A tyrosine on one helix of the target, phosphoribosyl-ATP pyrophosphatase from Deferribacterales, offers a binder both a ring to lean against and a backbone to pair with. The binder here is a 126-residue nanobody (VHH). All structures and outcomes described come from a structural model, so they are plausible predictions that no experiment has checked.

Target sequence: MNVEIIEKLVEVVRERKANPSDNSYTCQLLNGGSNKIIKKLGEENAELIKAILTEDDKDVAGETADLLYHLIVALEFRNVQFEDVLGVLQERFGKSGIRK

Starting nanobody: QVQLVESGGGLVQPGGSLRLSCAASGFSSLLYSLLGMGWFRQAPGQGLEAVAAISGSGGRIYYADSVKGRFTISRDNSKNTLYLQMNSLRAEDTAVYYCAATFTTTISDSHFYEYWGQGTLVTVSS

Co-folded model of the target and the binder:
């Protein structure tokens, strides 16, 4: 499994935070603040739920990607590192002790 | 730096054809192939209109009603390039045409686009 695209998306959002542009959707989300970002997260989650229930595999993957992108924007807006999320997941697996 | 650069604009008579190209530089082939791409246009004194758009895989395509049957969008992910074949051109097609890229699956709405080219002028006139 290659997660390089997640790293690229994080880099894009960080770059837009540092160097805003009027023509950037990422910047519009960040400038819109928590209300705009929360609204978009809700909308993308609803689209994913609809895709899971009624649409094909490509649509499910597409809506999942849309949600992931907006999650990364939300994390960067709150200054929560995506690496911190991965750390939480890793800690949960490590606590199982299964690999010992 | 990432950059989108349009080419192929110019003056053409009604009923003629043009092929626009958009070269993406600073994008890895992997990143380019994952981006949705679109052509948008703006006539003098008008707002921005979505003309055609294509998903990263090429599996989803959008055309504005005004260009269906006349324009064809395509992409070559091995060359990081987007194309718009414009046939049966009309005076109403006169505009500056912009290439753009989005991270989202909402490919027909300029609001969701992240990267934009500087535009190429297409003039359809006798």
């Amino acid at each position: 499994m290659n997660v390089e695209i997640i790293e690229k998306l994080v880099e894009v959002v960080r770059e837009r935070k540092a160097n805003p542009s009027d023509n950037s959707y990422t910047c519009q989300l960040l400038n819109g603040g928590s209300n705009k970002i929360i609204k978009k997260l809700g909308e993308e989650n609803a689209e994913l739920i609809k895709a899971i229930l009624t649409e094909d595999d490509k649509d499910v993957a597409g809506e999942t990607a849309d949600l992931l992108y907006h999650l990364i924007v939300a994390l960067e807006f709150r200054n929560v590192q995506f690496e911190d999320v991965l750390g939480v997941l890793q800690e949960r697996f490590g606590k199982s002790g299964i690999r010992k | 730096q990432v950059q989108l650069v349009e080419s192929g604009g110019g003056l053409v008579q009604p009923g003629g054809s043009l092929r626009l190209s958009c070269a993406a530089s600073g994008f890895s082939s992997l990143l380019y192939s994952l981006l949705g791409m679109g052509w948008f246009r703006q006539a003098p004194g008008q707002g921005l209109e979505a003309v055609a758009a294509i998903s990263g895989s090429g599996g989803r395509i959008y055309y504005a009603d005004s260009v269906k049957g006349r324009f064809t969008i395509s992409r070559d992910n091995s060359k990081n390039t987007l194309y718009l074949q414009m046939n049966s051109l009309r005076a109403e097609d006169t505009a500056v045409y912009y290439c753009a890229a989005t991270f989202t699956t909402t490919i027909s709405d300029s609001h969701f686009y992240e990267y934009w080219g500087q535009g190429t002028l297409v003039t359809v006139s006798s």

Residues are numbered sequentially along each chain, not by an antibody scheme. The tyrosine is target Y25, and the nanobody's CDR3 meets it with T104 and the stretch from H111 to E114. Elsewhere in CDR3, F103 rests on target L9, V12 and Y69, T105 hydrogen-bonds to target D66, and Y115 lies against target R16. CDR1 touches target E4 and I5, and framework W116 reaches target N23.

Each variant carries one nanobody mutation and is compared with the parent sequence, meaning the best design up to that point.

## Variant 1: E114T

E114 in CDR3 forms a salt bridge with target R16 and hydrogen-bonds to target S24, T26 and the backbone of Y25 and T26. With threonine in its place, predicted affinity decreases sharply. The model finds no reliable arrangement of the complex, so new contacts cannot be read. A short, branched, neutral side chain probably cannot span the arginine and the backbone groups as glutamate does.

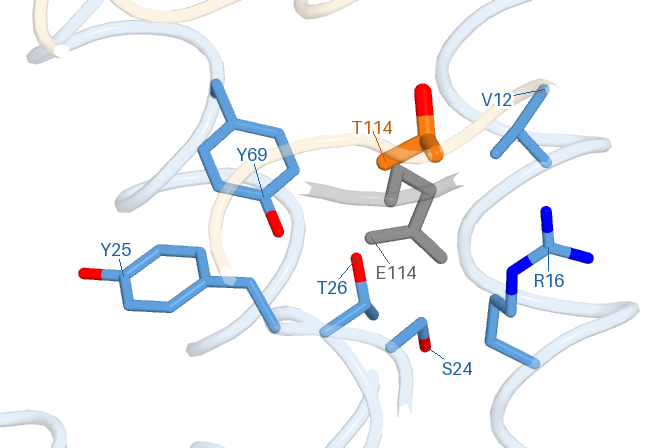
E114T near target R16, S24, Y25 and T26, with the old side chain in gray, the new one in orange and target residues in blue. Only one of the repeated predictions is pictured each time, with dashes for its possible hydrogen bonds; only those that persist from model to model count as bonds in the text.

## Variant 2: Y115T

The neighboring CDR3 residue, Y115, lies against target R16. The threonine variant is predicted to bind far more weakly, and its placement on the target is uncertain. An aromatic ring gives arginine a broad surface to rest on, which a small polar residue is unlikely to replace.

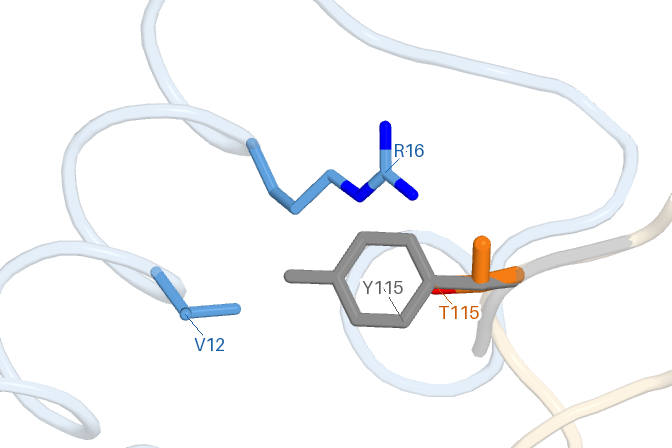
Y115T laid onto the parent's pose, with target V12 and R16.

## Variant 3: Y113H

Y113 in CDR3 pairs with target Y25 through a hydrogen bond between their backbones. Changing it to histidine brings a large decrease in predicted affinity and leaves no trustworthy bound structure. The contacts do not explain this, since histidine has the same backbone. The tyrosine may help hold CDR3 in shape.

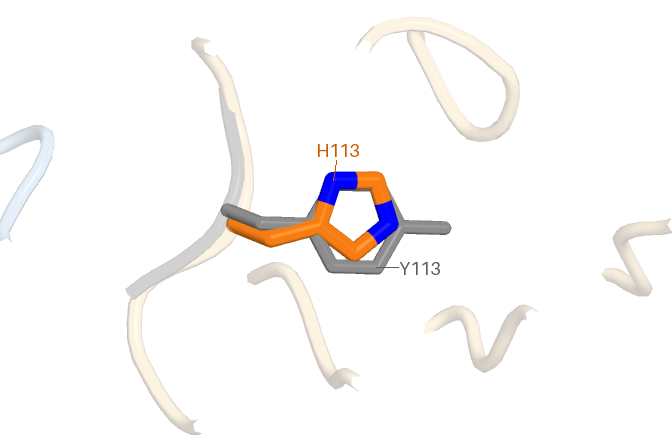
Y113H, with no target residue near enough to be drawn.

## Variant 4: E114M

Methionine replaces the glutamate that links target R16 with S24, Y25 and T26. Predicted affinity falls steeply, and the nanobody cannot be placed with confidence. Methionine has comparable reach but no charge and little capacity for hydrogen bonding, which suggests that length alone does not satisfy this polar site.

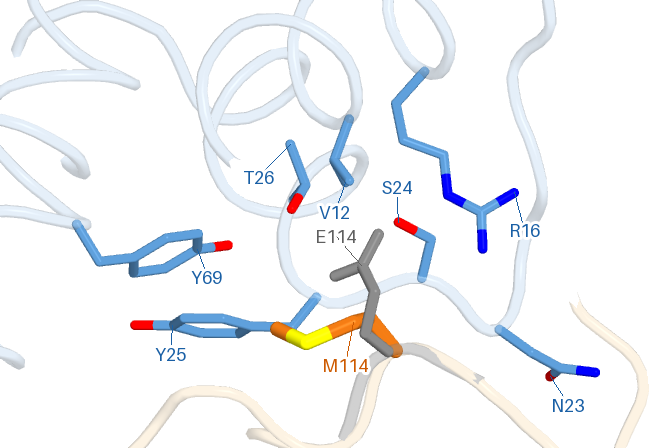
E114M superimposed on the parent's pose, among target R16, N23, S24, Y25 and T26.

## Variant 5: L30T

L30 in CDR1 rests against target E4. Threonine here leaves predicted affinity about the same, and the parent sequence is kept. The new side chain only grazes target I5, so the leucine's contact seems to contribute little.

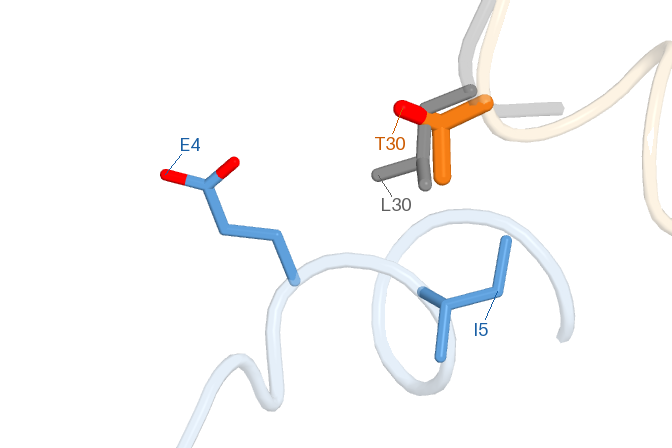
L30T beside target E4 and I5.

## Variant 6: T106K

T106 in CDR3 has no consistent contact with the target. With lysine at this position, the nanobody is predicted to bind more tightly, and the variant becomes the parent sequence. K106 forms salt bridges with target E44, E47, E63 and D66. The likely reason for the gain is that a long, positively charged side chain reaches an acidic cluster that threonine leaves unused.

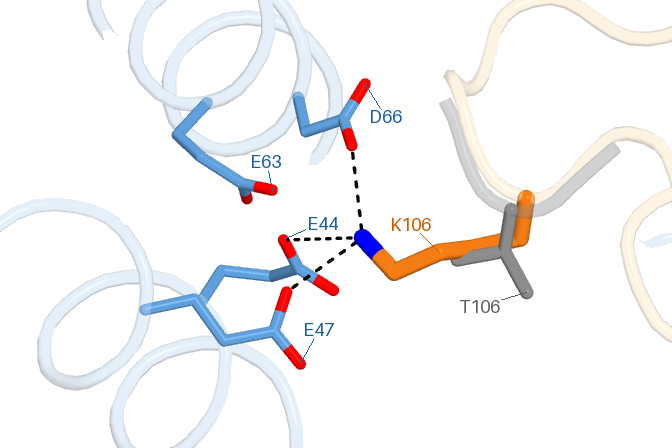
T106K with target E44, E47, E63 and D66.

## Variant 7: E114S

In the parent carrying K106, E114 still pairs with target R16 and hydrogen-bonds along target S24 to T26. Mutating it to serine decreases predicted affinity. S114 makes hydrogen bonds to target S24 and T26 but none to R16, and the salt bridge is gone. Elsewhere, binder H111 loses its hydrogen bond to target Q28, while binder L31 settles against target I5 and V12. A small hydroxyl side chain appears to do only part of the carboxylate's work.

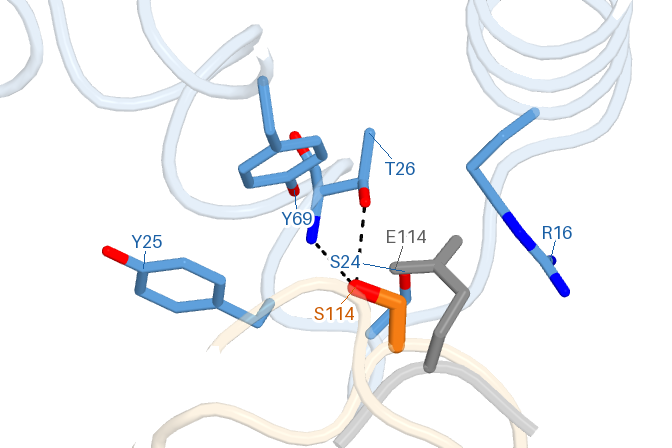
E114S with target R16, S24, Y25, T26 and Y69.

## Variant 8: Y115N

Asparagine takes the place of the CDR3 tyrosine that leans on target R16. The result is a much lower predicted affinity. N115 hardly reaches the arginine, and binder E114 shifts its contacts, giving up its backbone hydrogen bond to target R16 and its packing against S24 while gaining contacts with Y25 and Y69. In CDR1, L30 leaves target E4 and L31 meets target I5. Together with Y115T, this suggests that the ring both covers R16 and helps position E114.

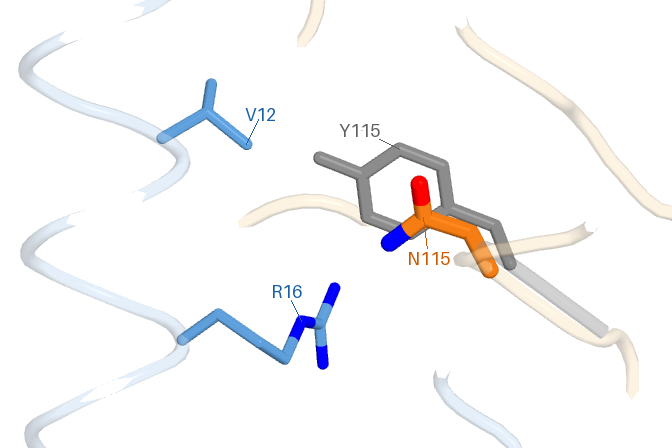
Y115N next to target V12 and R16.

## Variant 9: F112Y

In the current parent, F112 of CDR3 sits against target Y25 and K40. Predicted affinity increases when it becomes tyrosine, and the mutation is carried forward with T106K. Y112 keeps the contact with Y25 and now hydrogen-bonds to K40. The added hydroxyl probably gives the lysine a polar partner without disturbing the fit of the ring.

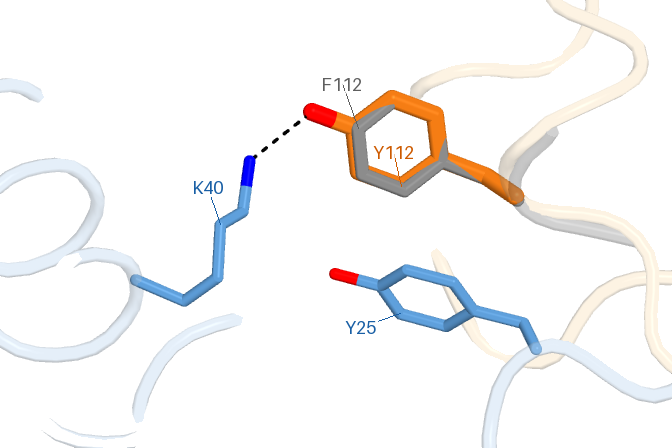
F112Y with target Y25 and K40.

## Variant 10: G59D

G59 in CDR2 makes only glancing contact with target K58. The aspartate variant is predicted to bind about as tightly as the parent and is not retained. D59 does lie against K58 and forms a salt bridge with it. That pairing may only repay the cost of drawing the charges out of water, or of losing glycine's flexibility.

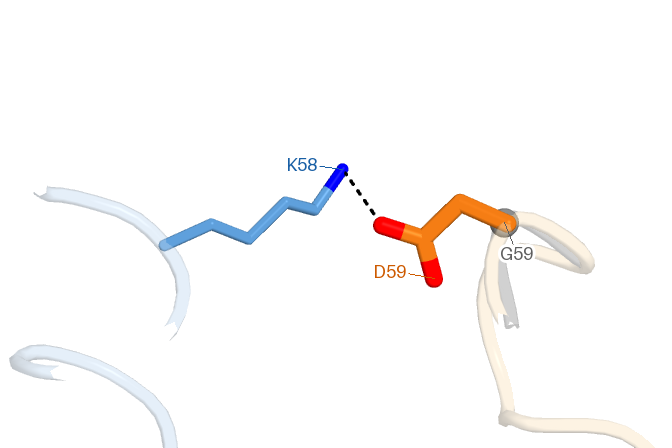
G59D beside target K58.

## Variant 11: L30T

This CDR1 mutation returns in the parent carrying K106 and Y112, where L30 touches target I5. Predicted affinity is again essentially unchanged, and leucine stays. T30 also rests on I5, so either side chain seems adequate for this contact.

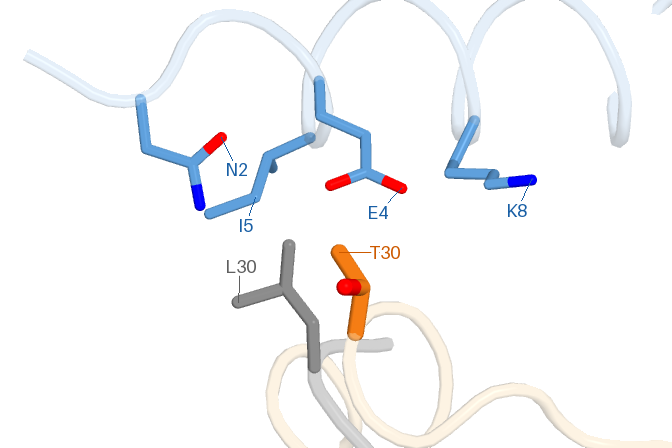
L30T with target N2, E4, I5 and K8.

## Variant 12: E114M

Methionine is now tested in the same parent, where E114 retains its network with target R16, S24, Y25 and T26. The variant is predicted to bind much more weakly, and no dependable complex emerges. The contacts added by K106 and Y112 apparently cannot make up for losing that network.

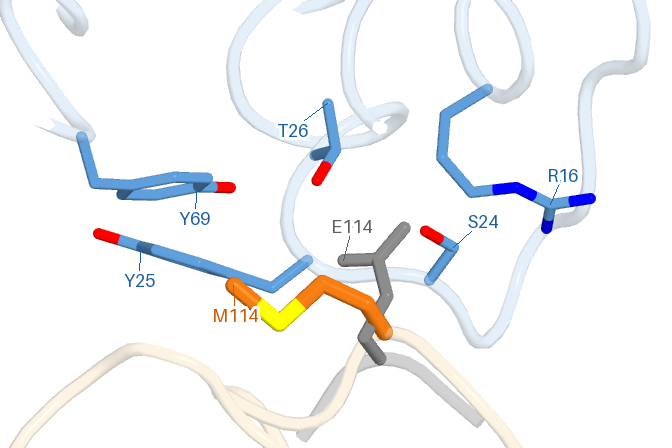
E114M with target R16, S24, Y25, T26 and Y69.

## Variant 13: E114N

Asparagine puts a shorter, neutral amide where the glutamate bridges target R16 and the S24 to T26 segment. Predicted affinity decreases. N114 keeps hydrogen bonds to target S24 and T26, including the T26 backbone, but loses those to R16 and Y25 along with the salt bridge. Binder L31 gains a contact with target V12. As with serine, the remaining hydrogen bonds probably preserve the binding mode without replacing the charge.

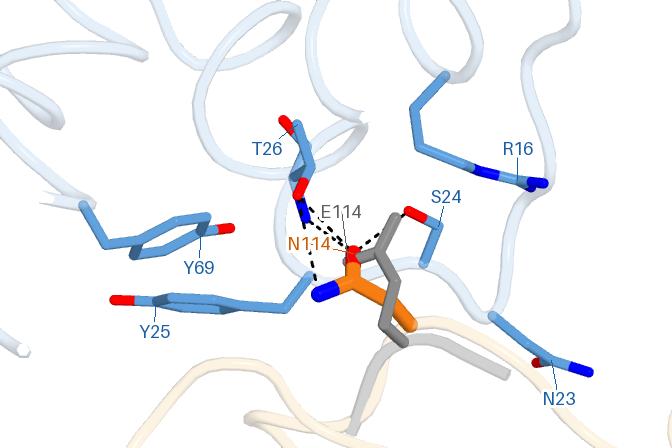
E114N among target R16, N23, S24, Y25 and T26.

## Variant 14: Y112W

Y112, which rests on target Y25 and hydrogen-bonds to target K40, is changed to tryptophan. A large drop in predicted affinity follows, so tyrosine remains. W112 touches target Y25, K40 and also H70, but the hydrogen bond is lost. Phenylalanine also lacks that bond, so the size of the drop may reflect an awkward fit of the bulkier ring as well. Touching more of the target does not necessarily help.

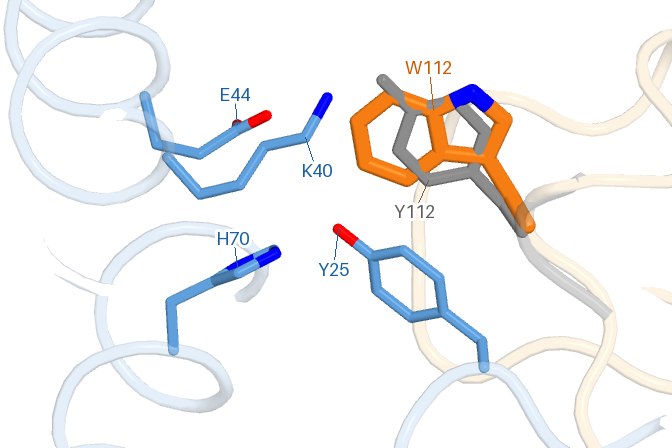
Y112W with target Y25, K40, E44 and H70.

## Variant 15: E114L

Leucine replaces E114, the partner of target R16 and of the polar groups from S24 to T26. The nanobody is predicted to bind far more weakly, with no well-defined position on the target. A branched hydrocarbon would likely shield those groups from water while offering them no hydrogen bonds in return.

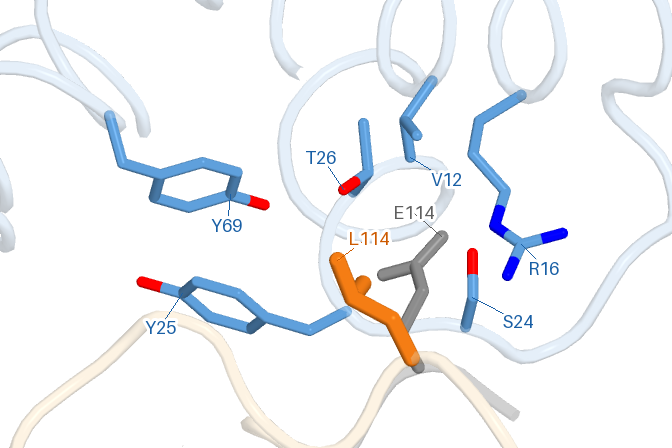
E114L near target V12, R16, S24, Y25 and T26.

## Variant 16: E114F

The same glutamate, with its salt bridge to target R16 and hydrogen bonds around target T26, becomes phenylalanine. Predicted affinity decreases greatly, and the model does not settle on a bound arrangement. The ring is nonpolar and probably too bulky for a site that suits a carboxylate.

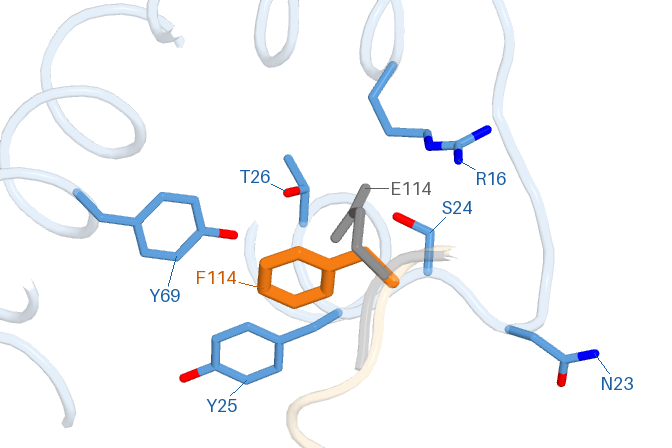
E114F overlaid on the parent's pose, with target R16, N23, S24, Y25 and T26.

## Variant 17: L34A

L34 in CDR1 lies against target I5. Shortening it to alanine increases predicted affinity, and the mutation joins the parent sequence. A34 still touches I5, so the contacts alone do not explain the gain. A methyl group may simply fit with less crowding.

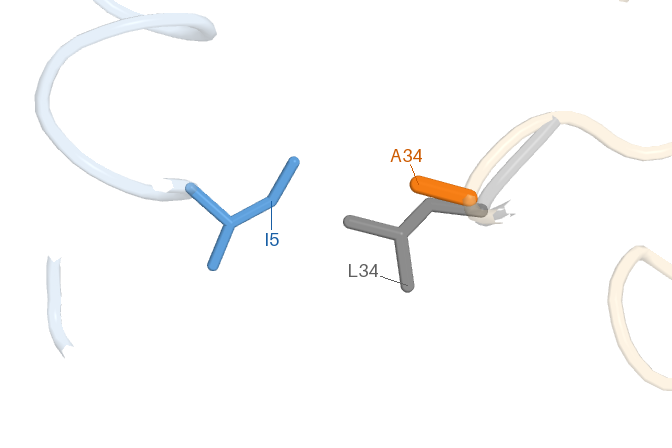
L34A beside target I5.

## The resulting design

The best design overall combines L34A/T106K/F112Y. It is predicted to bind far more tightly than the starting nanobody, and its interface is modelled with confidence.

Final nanobody: QVQLVESGGGLVQPGGSLRLSCAASGFSSLLYSALGMGWFRQAPGQGLEAVAAISGSGGRIYYADSVKGRFTISRDNSKNTLYLQMNSLRAEDTAVYYCAATFTTKISDSHYYEYWGQGTLVTVSS

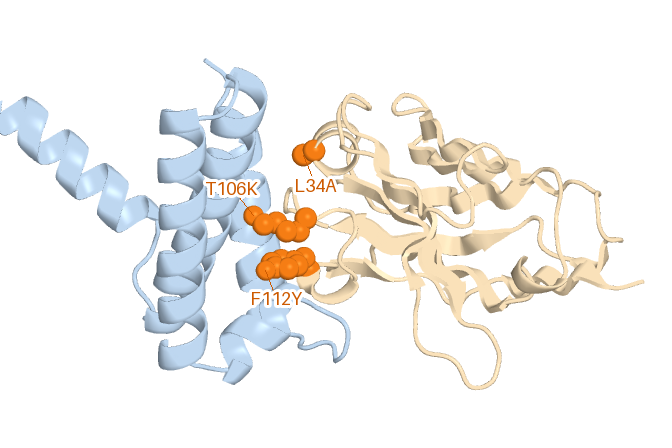
The whole final complex, with the target in pale blue, the nanobody in pale orange and the L34A/T106K/F112Y side chains as orange spheres.

## What this target wants from a binder

The predictions favor an interface carried by CDR3. Position 114 calls for glutamate, which pairs with target R16 while hydrogen-bonding to target S24, Y25 and T26. Tyrosines are favored on either side of it, with Y115 covering the arginine and Y113 possibly supporting the loop. Position 112 does best with tyrosine too, its ring against target Y25 and its hydroxyl available to target K40. At 106, lysine suits the acidic cluster of target E44, E47, E63 and D66. Binder F103, T104, T105, H111 and W116 also contact the target, but no variant tests them.

Outside CDR3, alanine is favored over leucine at 34, facing target I5, while threonine at 30 and aspartate at 59 make little difference. The predictions argue most strongly against threonine or hydrophobic residues at 114, small polar residues at 115, histidine at 113 and tryptophan at 112. Serine and asparagine at 114 cost less predicted affinity than the other replacements there, but both fall short of glutamate.